Interviewer: A phenylalanine on a loop of our target, the cobalamin biosynthesis protein CbiX from Pseudomonadota, meets two helices of a 65-residue minibinder.

The target is: MSSTQKKAVVLFGHGARDPQWAEPMKRLQSILIGQLPNVQVELAFLELMAPSLPDTVDCMAQGGVTHIQVVPIFFGRGGHLKNDFPVIMAELKARHPGLNIEATSAVGQWDAVWQAIANEIVQQV

The starting binder is: MDEIDEAIEELEEAIKTSSGGLALILEFMLMELKAEKDSGDPEDRKELLKMVKKVLKALRKAKKQ

Computed backbone of the complex, before any changes:
């Protein structure tokens, strides 16, 4: 099989009417770029802001990316994660059959994230 | 006034008094809560608000120590 890989991470958030509210995603992007110099790190949004997840993936595939890890930056457990996201992922996999597209669970479901919150709370006591 | 507006204000204040990874995490929560307020499904908004209020309550209790 192919031994050549061009990897990317997509930080996927809801989007907001005020683009300034995407600043924490840009800060995380900057941190990851510094720690993963051979990995392309992009932002994508569900709505209200460009680029969308499909547009981001399409663009990266045209640029030769072969492996994409989508990281959903969500703390809610509502319809976005249960209904919309799986459909979007399925459509992207069908549209790009040679592309390895995977997703983590949403960051709000990570034990490590909740442990970081707890650790900071303890330090303030 | 509005319960969600009160939570947004408290979250903004918590960010100002927080550092490092906690501040970033709280900023992500704030971004999502604001998005759900303006265009989100009422049930998704309600669920997110409950989670945010639990975190804010824990932070308030920690500051009382």
């Amino acid at each position: 099989m192919s031994s050549t890989q061009k990897k990317a991470v997509v930080l996927f958030g809801h989007g907001a009417r005020d683009p300034q509210w995407a600043e924490p995603m840009k800060r995380l992007q900057s941190i990851l770029i510094g720690q993963l110099p051979n990995v392309q790190v992009e932002l994508a949004f569900l709505e209200l802001m460009a680029p969308s997840l499909p547009d981001t993936v399409d663009c990266m595939a045209q640029g030769g990316v072969t492996h994409i890890q989508v990281v959903p930056i969500f703390f809610g457990r509502g319809g976005h994660l249960k209904n919309d996201f799986p459909v979007i992922m399925a459509e992207l996999k069908a549209r790009h059959p040679g592309l390895n597209i995977e997703a983590t669970s949403a960051v709000g479901q990570w034990d490590a994230v909740w442990q970081a919150i707890a650790n900071e709370i303890v330090q303030q006591v | 006034m509005d319960e969600i507006d009160e939570a947004i204000e408290e979250l903004e204040e918590a960010i100002k008094t927080s550092s490092g990874g906690l501040a970033l995490i709280l900023e992500f929560m704030l971004m999502e809560l604001k998005a759900e307020k303006d265009s989100g499904d009422p049930e998704d908004r309600k669920e997110l608000l409950k989670m945010v209020k639990k975190v804010l309550k824990a932070l308030r209790k920690a500051k009382k120590q």

How do they fit together?

Designer: That residue is target F75, and it lies against the binder's second and third helices. All the structures and binding outcomes here are a model's predictions rather than measurements.

Interviewer: The first design is I25S/F28I, in the second helix. Binder I25 touches target F75, V113 and I117, and F28 touches target P24, M25, L28 and I73. What happens?

Designer: The pair is predicted to destabilize the complex. Serine keeps only target I117, while isoleucine gains F75 but loses M25 and L28. Thinner hydrophobic packing is the likely cost.

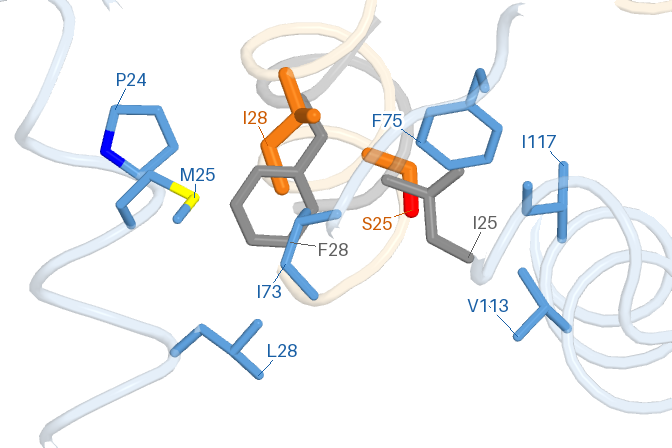
I25S/F28I near target F75 and I117, with old side chains gray, new ones orange and target residues blue. Each close-up shows one of several predicted models, with close polar atoms joined by dashes; the text counts only contacts that most of the models share.

Interviewer: What about E12K/E27S? Binder E12 has no steady target contact, while E27 rests on target P24 and forms a salt bridge with R27.

Designer: Predicted stability is about unchanged, so the starting binder stays. Serine still touches target P24, and the lost salt bridge seems to be worth little.

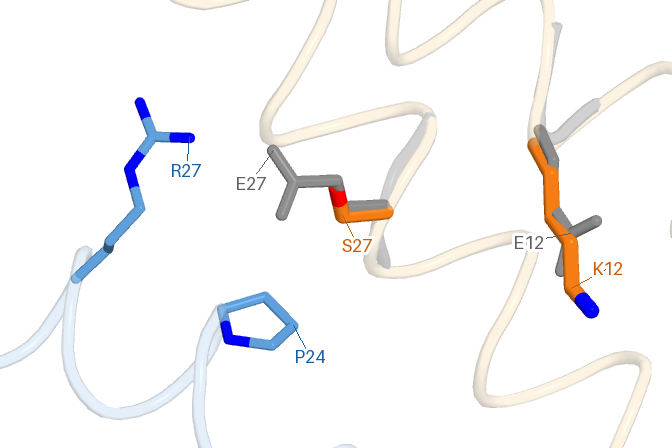
E12K/E27S, with target P24 and R27.

Interviewer: And G21K/M29I/S39T? Binder G21 has no steady partner, M29 touches target F75, and S39 grazes target H14 and L48.

Designer: These swaps are predicted to destabilize the complex. Isoleucine keeps target F75, threonine settles against target L48, and binder Q65 loses target V125. Those small shifts don't clearly explain the result.

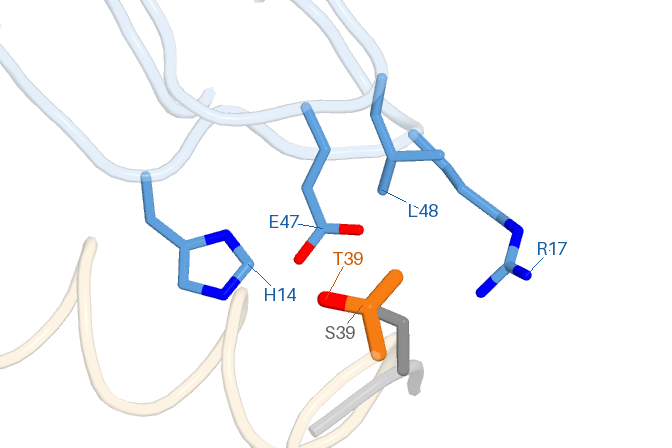
S39T near target H14, R17 and L48.

Interviewer: In F28V/M31V/E47K, binder F28 starts in its hydrophobic pocket, M31 on target W21 and M25, and binder E47 on target R77. What follows?

Designer: A large predicted destabilization, with no reliable placement of the binder. Two short valines may leave the hydrophobic surface poorly covered, and lysine may repel target R77.

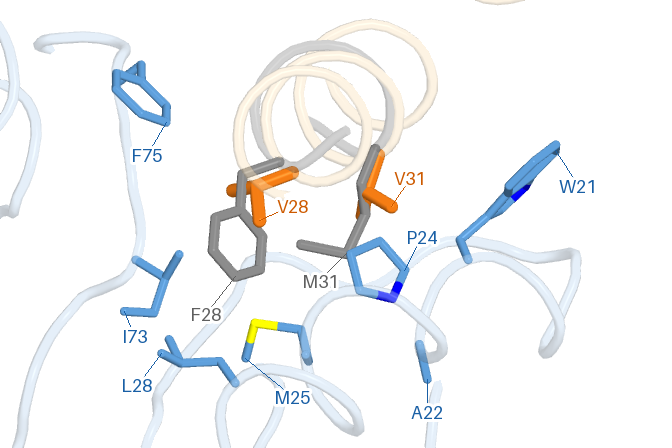
F28V/M31V near target W21, M25 and I73.

Interviewer: E12K/F28L/A35Y changes that pocket residue too, along with the noncontacting E12 and binder A35, which touches target H14. How does it fare?

Designer: It is predicted to stabilize the complex and becomes the best design so far. Leucine touches target P24, M25, I73 and F75. Tyrosine reaches target H14, E47, L48 and H80, hydrogen bonding to E47 and H80, while binder E36 loses its bond to H80. A ring with a polar tip plausibly suits these partly polar loops, though no swap is isolated.

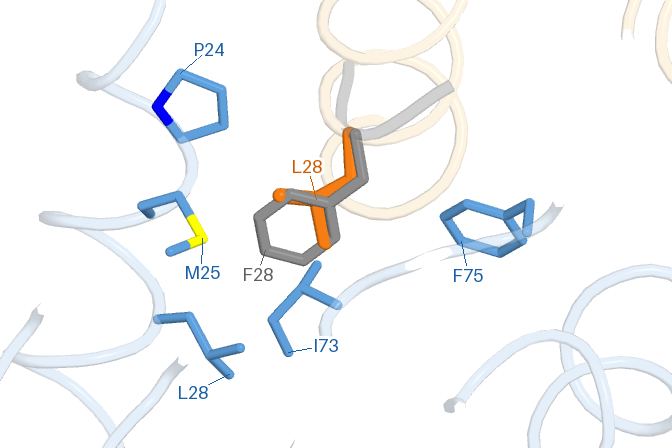
F28L among target P24, M25, I73 and F75.

Interviewer: On that background, what does L22V/E27S do? Binder L22 lies against target I117 and E120, and E27 pairs with target R27.

Designer: It is predicted to stabilize the complex further, and both swaps carry forward. Valine touches target A116 and E120, and serine keeps P24. The backbone of binder S19 now bonds to target E120, and binder A58 meets target I121. Since E27S made little difference in its earlier pairing, the smaller valine may be letting its neighbors settle closer.

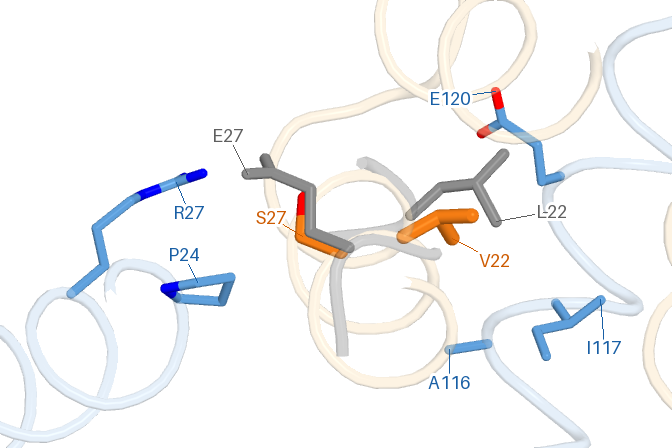
L22V/E27S with target P24, R27, A116 and E120.

Interviewer: How about L24V/S39F? Binder L24 spans target P24, R27 and L28, while S39 only brushes target R17 and L48.

Designer: The prediction is a strongly destabilized complex. Phenylalanine leans on target R17 and L48, but valine retains only R27, and binder E32 loses its bond to target H14. Valine may be too short, or the new ring may displace the helix.

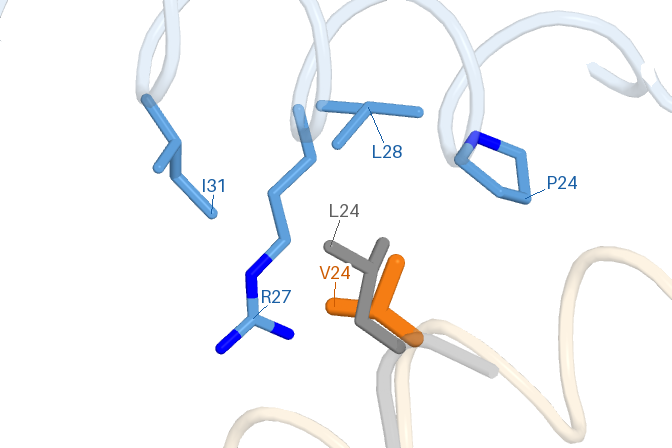
L24V beside target P24, R27 and L28.

Interviewer: And L24Y/K34V/Y35N? Besides binder L24, it replaces K34, which lies on target W21, and Y35, which bonds to target E47 and H80.

Designer: It is predicted to destabilize the complex greatly, and no dependable bound structure emerges. Losing the tyrosine's reach into the loops could contribute, as could either other swap.

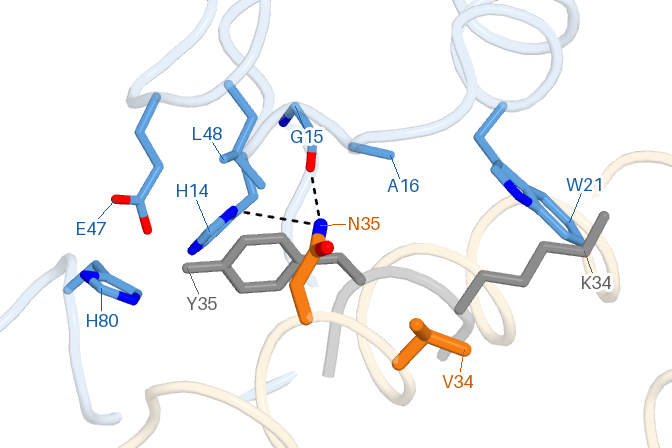
K34V/Y35N near target H14, W21, E47 and H80.

Interviewer: What of E32A/E36G? Binder E32 touches target F74 and hydrogen bonds to H14 and the backbone of F75 and G76. Binder E36 just skims target H14.

Designer: Severe destabilization is predicted. Alanine hardly reaches target F75, glycine has no steady contact, and binder I25 loses F75 too. The glutamate probably anchors the target loop through bonds alanine cannot make, although glycine may also loosen the helix.

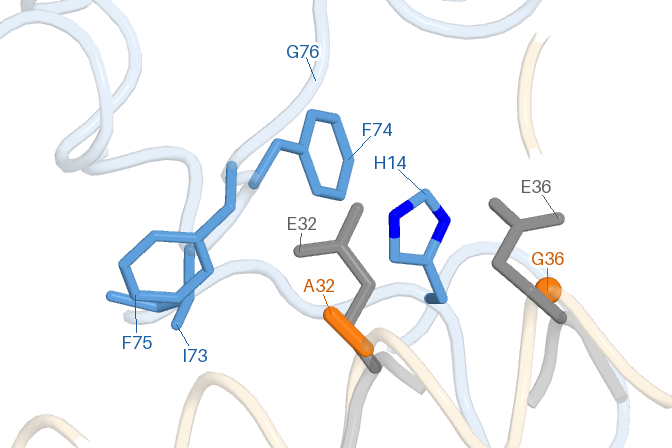
E32A/E36G with target H14, F74, F75 and G76.

Interviewer: Take V22W/M29R. Binder V22 sits against target A116 and E120, and M29 against target F75 and W114.

Designer: Together they are predicted to destabilize the complex sharply, leaving the binder's position uncertain. Tryptophan may be too bulky for its space, and arginine would bring a charge onto an aromatic patch.

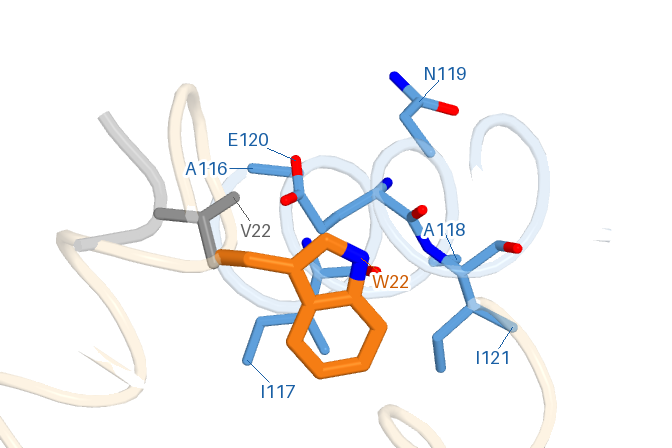
V22W laid onto the earlier design's pose, near target A116, I117 and E120.

Interviewer: What about L28M/S39E/M51D? Binder L28 occupies the pocket, S39 is at the edge of target R17 and L48, and M51, in the third helix, covers target F75 and W114.

Designer: The complex is predicted to be far less stable. Glutamate and aspartate form salt bridges with target R17 and R77, respectively, but position 51 gives up both aromatic partners, and the new methionine misses target P24 and M25. The charge pairs apparently cannot repay the lost packing.

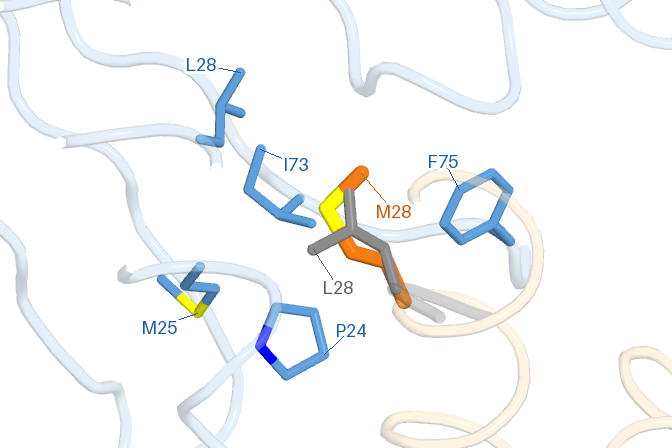
L28M among target P24, M25, I73 and F75.

Interviewer: And S27E/E36W? Binder S27 touches target P24, and E36 has only a glancing contact with target H14.

Designer: This design is predicted to destabilize the complex. The salt bridge to target R27 returns and tryptophan rests on H14, while binder D38 loses target W21. The cause is unclear, but again that bridge brings no evident benefit.

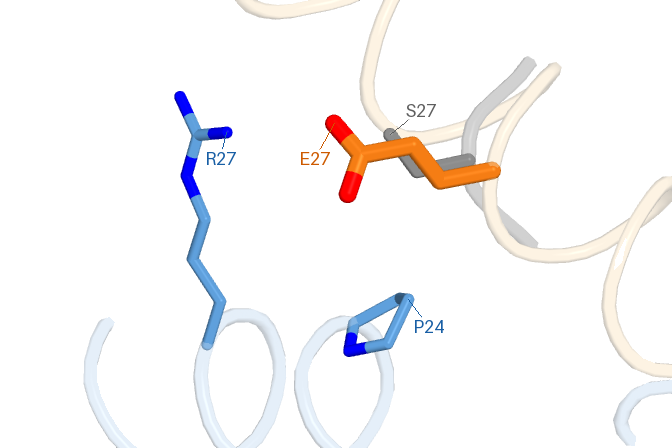
S27E beside target P24 and R27.

Interviewer: Y35N/A62G replaces the binder's tyrosine among target H14, E47, L48 and H80, and an alanine against target I121 and Q124. What results?

Designer: Predicted destabilization. Asparagine touches target H14 and A16 and bonds to the G15 backbone, but loses E47, L48 and H80. Glycine makes only faint contacts. Both replacements may simply cover too little surface.

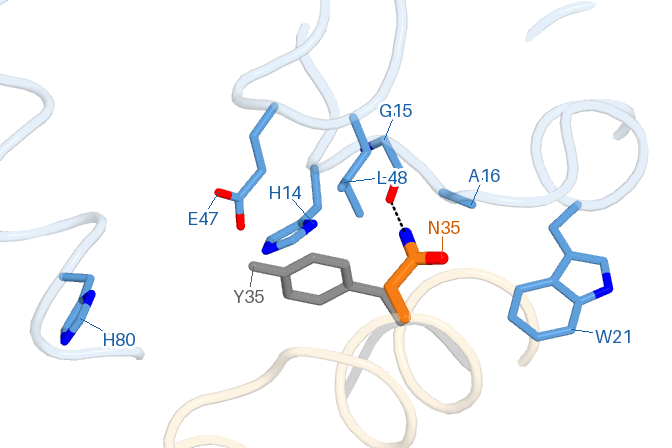
Y35N near target H14, G15, E47 and H80.

Interviewer: How does T17Y/S19Y/S27M do? Binder T17 grazes target E120 and Q124, S19 bonds to E120 through backbone and side chain, and S27 meets target P24.

Designer: It is predicted to destabilize the complex. Positions 17 and 27 keep similar contacts, but Y19 has no steady partner. That suggests the small serine in the binder's loop is useful for holding target E120.

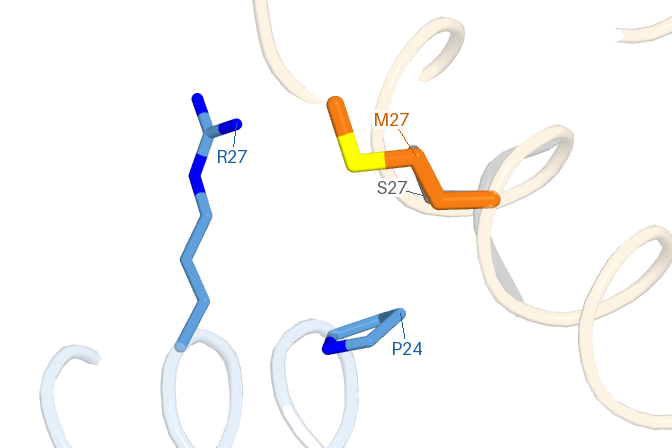
S27M beside target P24 and R27.

Interviewer: And S18Y/I25Y? Binder S18 brushes target E120, while I25 nestles among target F75, V113 and I117.

Designer: The swaps are predicted to destabilize the complex heavily. Y25 keeps the same partners and Y18 skims target I121 and Q124, but binder S19 loses both bonds to target E120, and V22 leaves target A116. Extra bulk may push this end of the binder out of place.

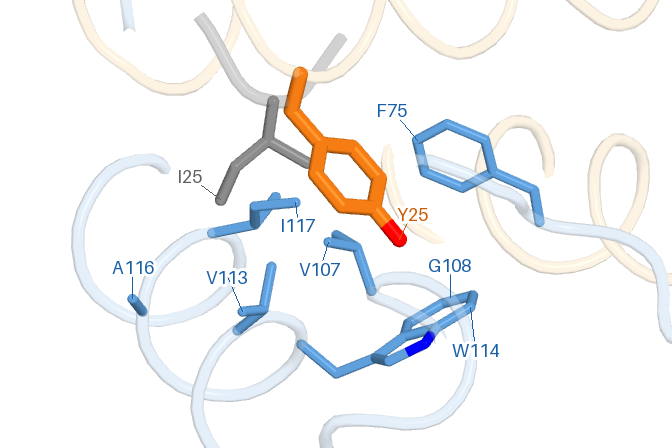
I25Y among target F75, V113 and I117.

Interviewer: L28F/D44E returns phenylalanine to the leucine's pocket and lengthens binder D44, which touches target G78 and bonds to the G79 backbone. What is the effect?

Designer: The predicted effect is destabilizing. Phenylalanine adds target L28 to its contacts, while glutamate keeps the G79 bond but loses G78. Either larger side chain could fit less comfortably, so touching more residues need not help.

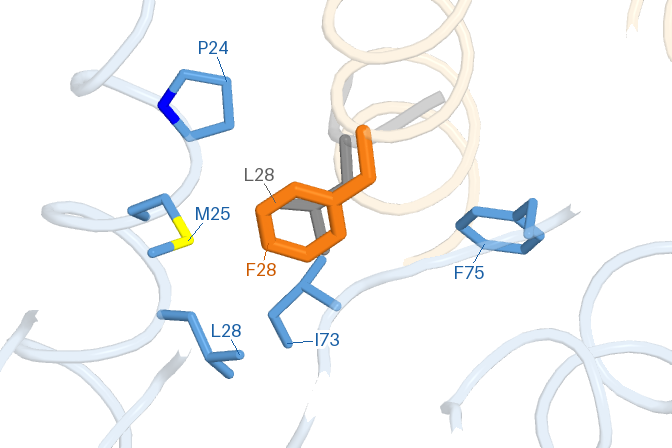
L28F among target M25, L28, I73 and F75.

Interviewer: What about L28Y/K34T, changing the same pocket leucine and the binder lysine on target W21?

Designer: It is predicted to destabilize the complex substantially, with no trustworthy arrangement to inspect. Burying a hydroxyl in a hydrophobic pocket may be costly, and threonine may fall short of target W21.

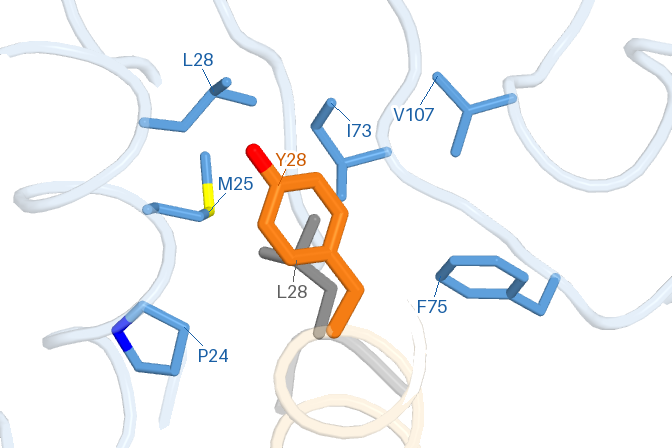
L28Y laid onto the earlier design's pose, near target M25, I73 and F75.

Interviewer: And G21K/L56N? Neither binder residue, in the second and third helices respectively, has a steady target contact.

Designer: This pair is predicted to stabilize the complex and is kept. Lysine only grazes target A116, and asparagine has no steady partner, so the contacts don't explain the gain. G21K also appeared in an earlier design that fared worse, and neither swap can be credited alone.

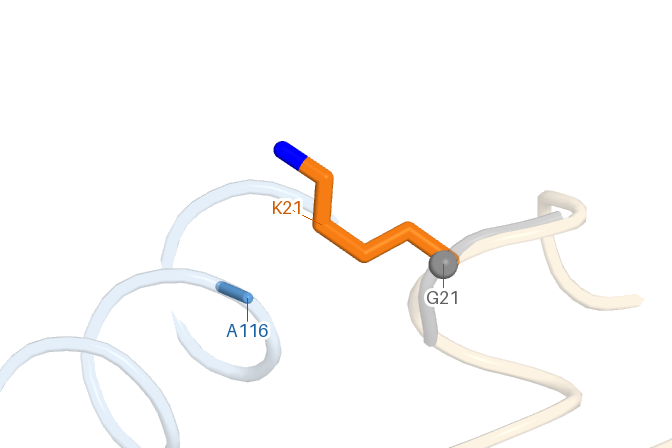
G21K near target A116.

Interviewer: Which design comes out best overall?

Designer: That one, carrying E12K/G21K/L22V/E27S/F28L/A35Y/L56N. Its complex is predicted to be far more stable than the starting one, and its interface is modelled with confidence.

Its sequence is: MDEIDEAIEELKEAIKTSSGKVALILSLMLMELKYEKDSGDPEDRKELLKMVKKVNKALRKAKKQ

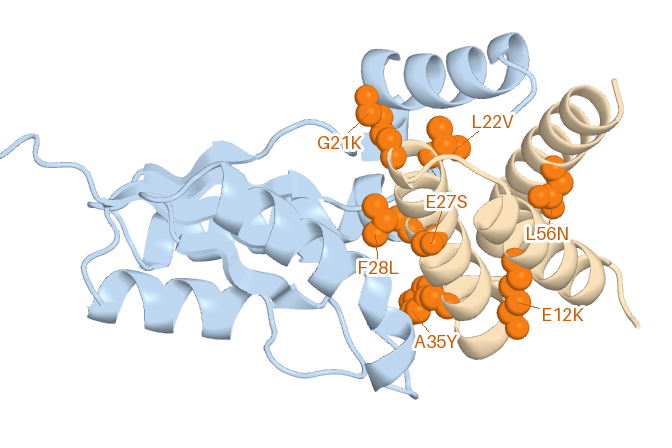
The whole final complex, with the target pale blue, the binder pale orange and side chains that differ from the start as orange spheres.

Interviewer: What does this target want from a binder?

Designer: The predictions favor a hydrophobic core of moderately sized side chains. Binder I25, L28, M29, L48 and M51 surround target F75, with L24 on target P24 and M31 on target W21 and M25. A compact valine at 22 suits the surface by target A116.

Around that core, they favor well-placed hydrogen bonds: binder E32 to target H14 and the F75 and G76 backbone, Y35 to target E47, and S19 to target E120. A salt bridge to target R27 looks dispensable.

Because the swaps come in groups, the warnings are inferences. The predictions argue against aromatic bulk at binder positions 22, 25 and 28, charges at 29 and 51, and shortening the side chains at 24, 25, 32, 34 and 35.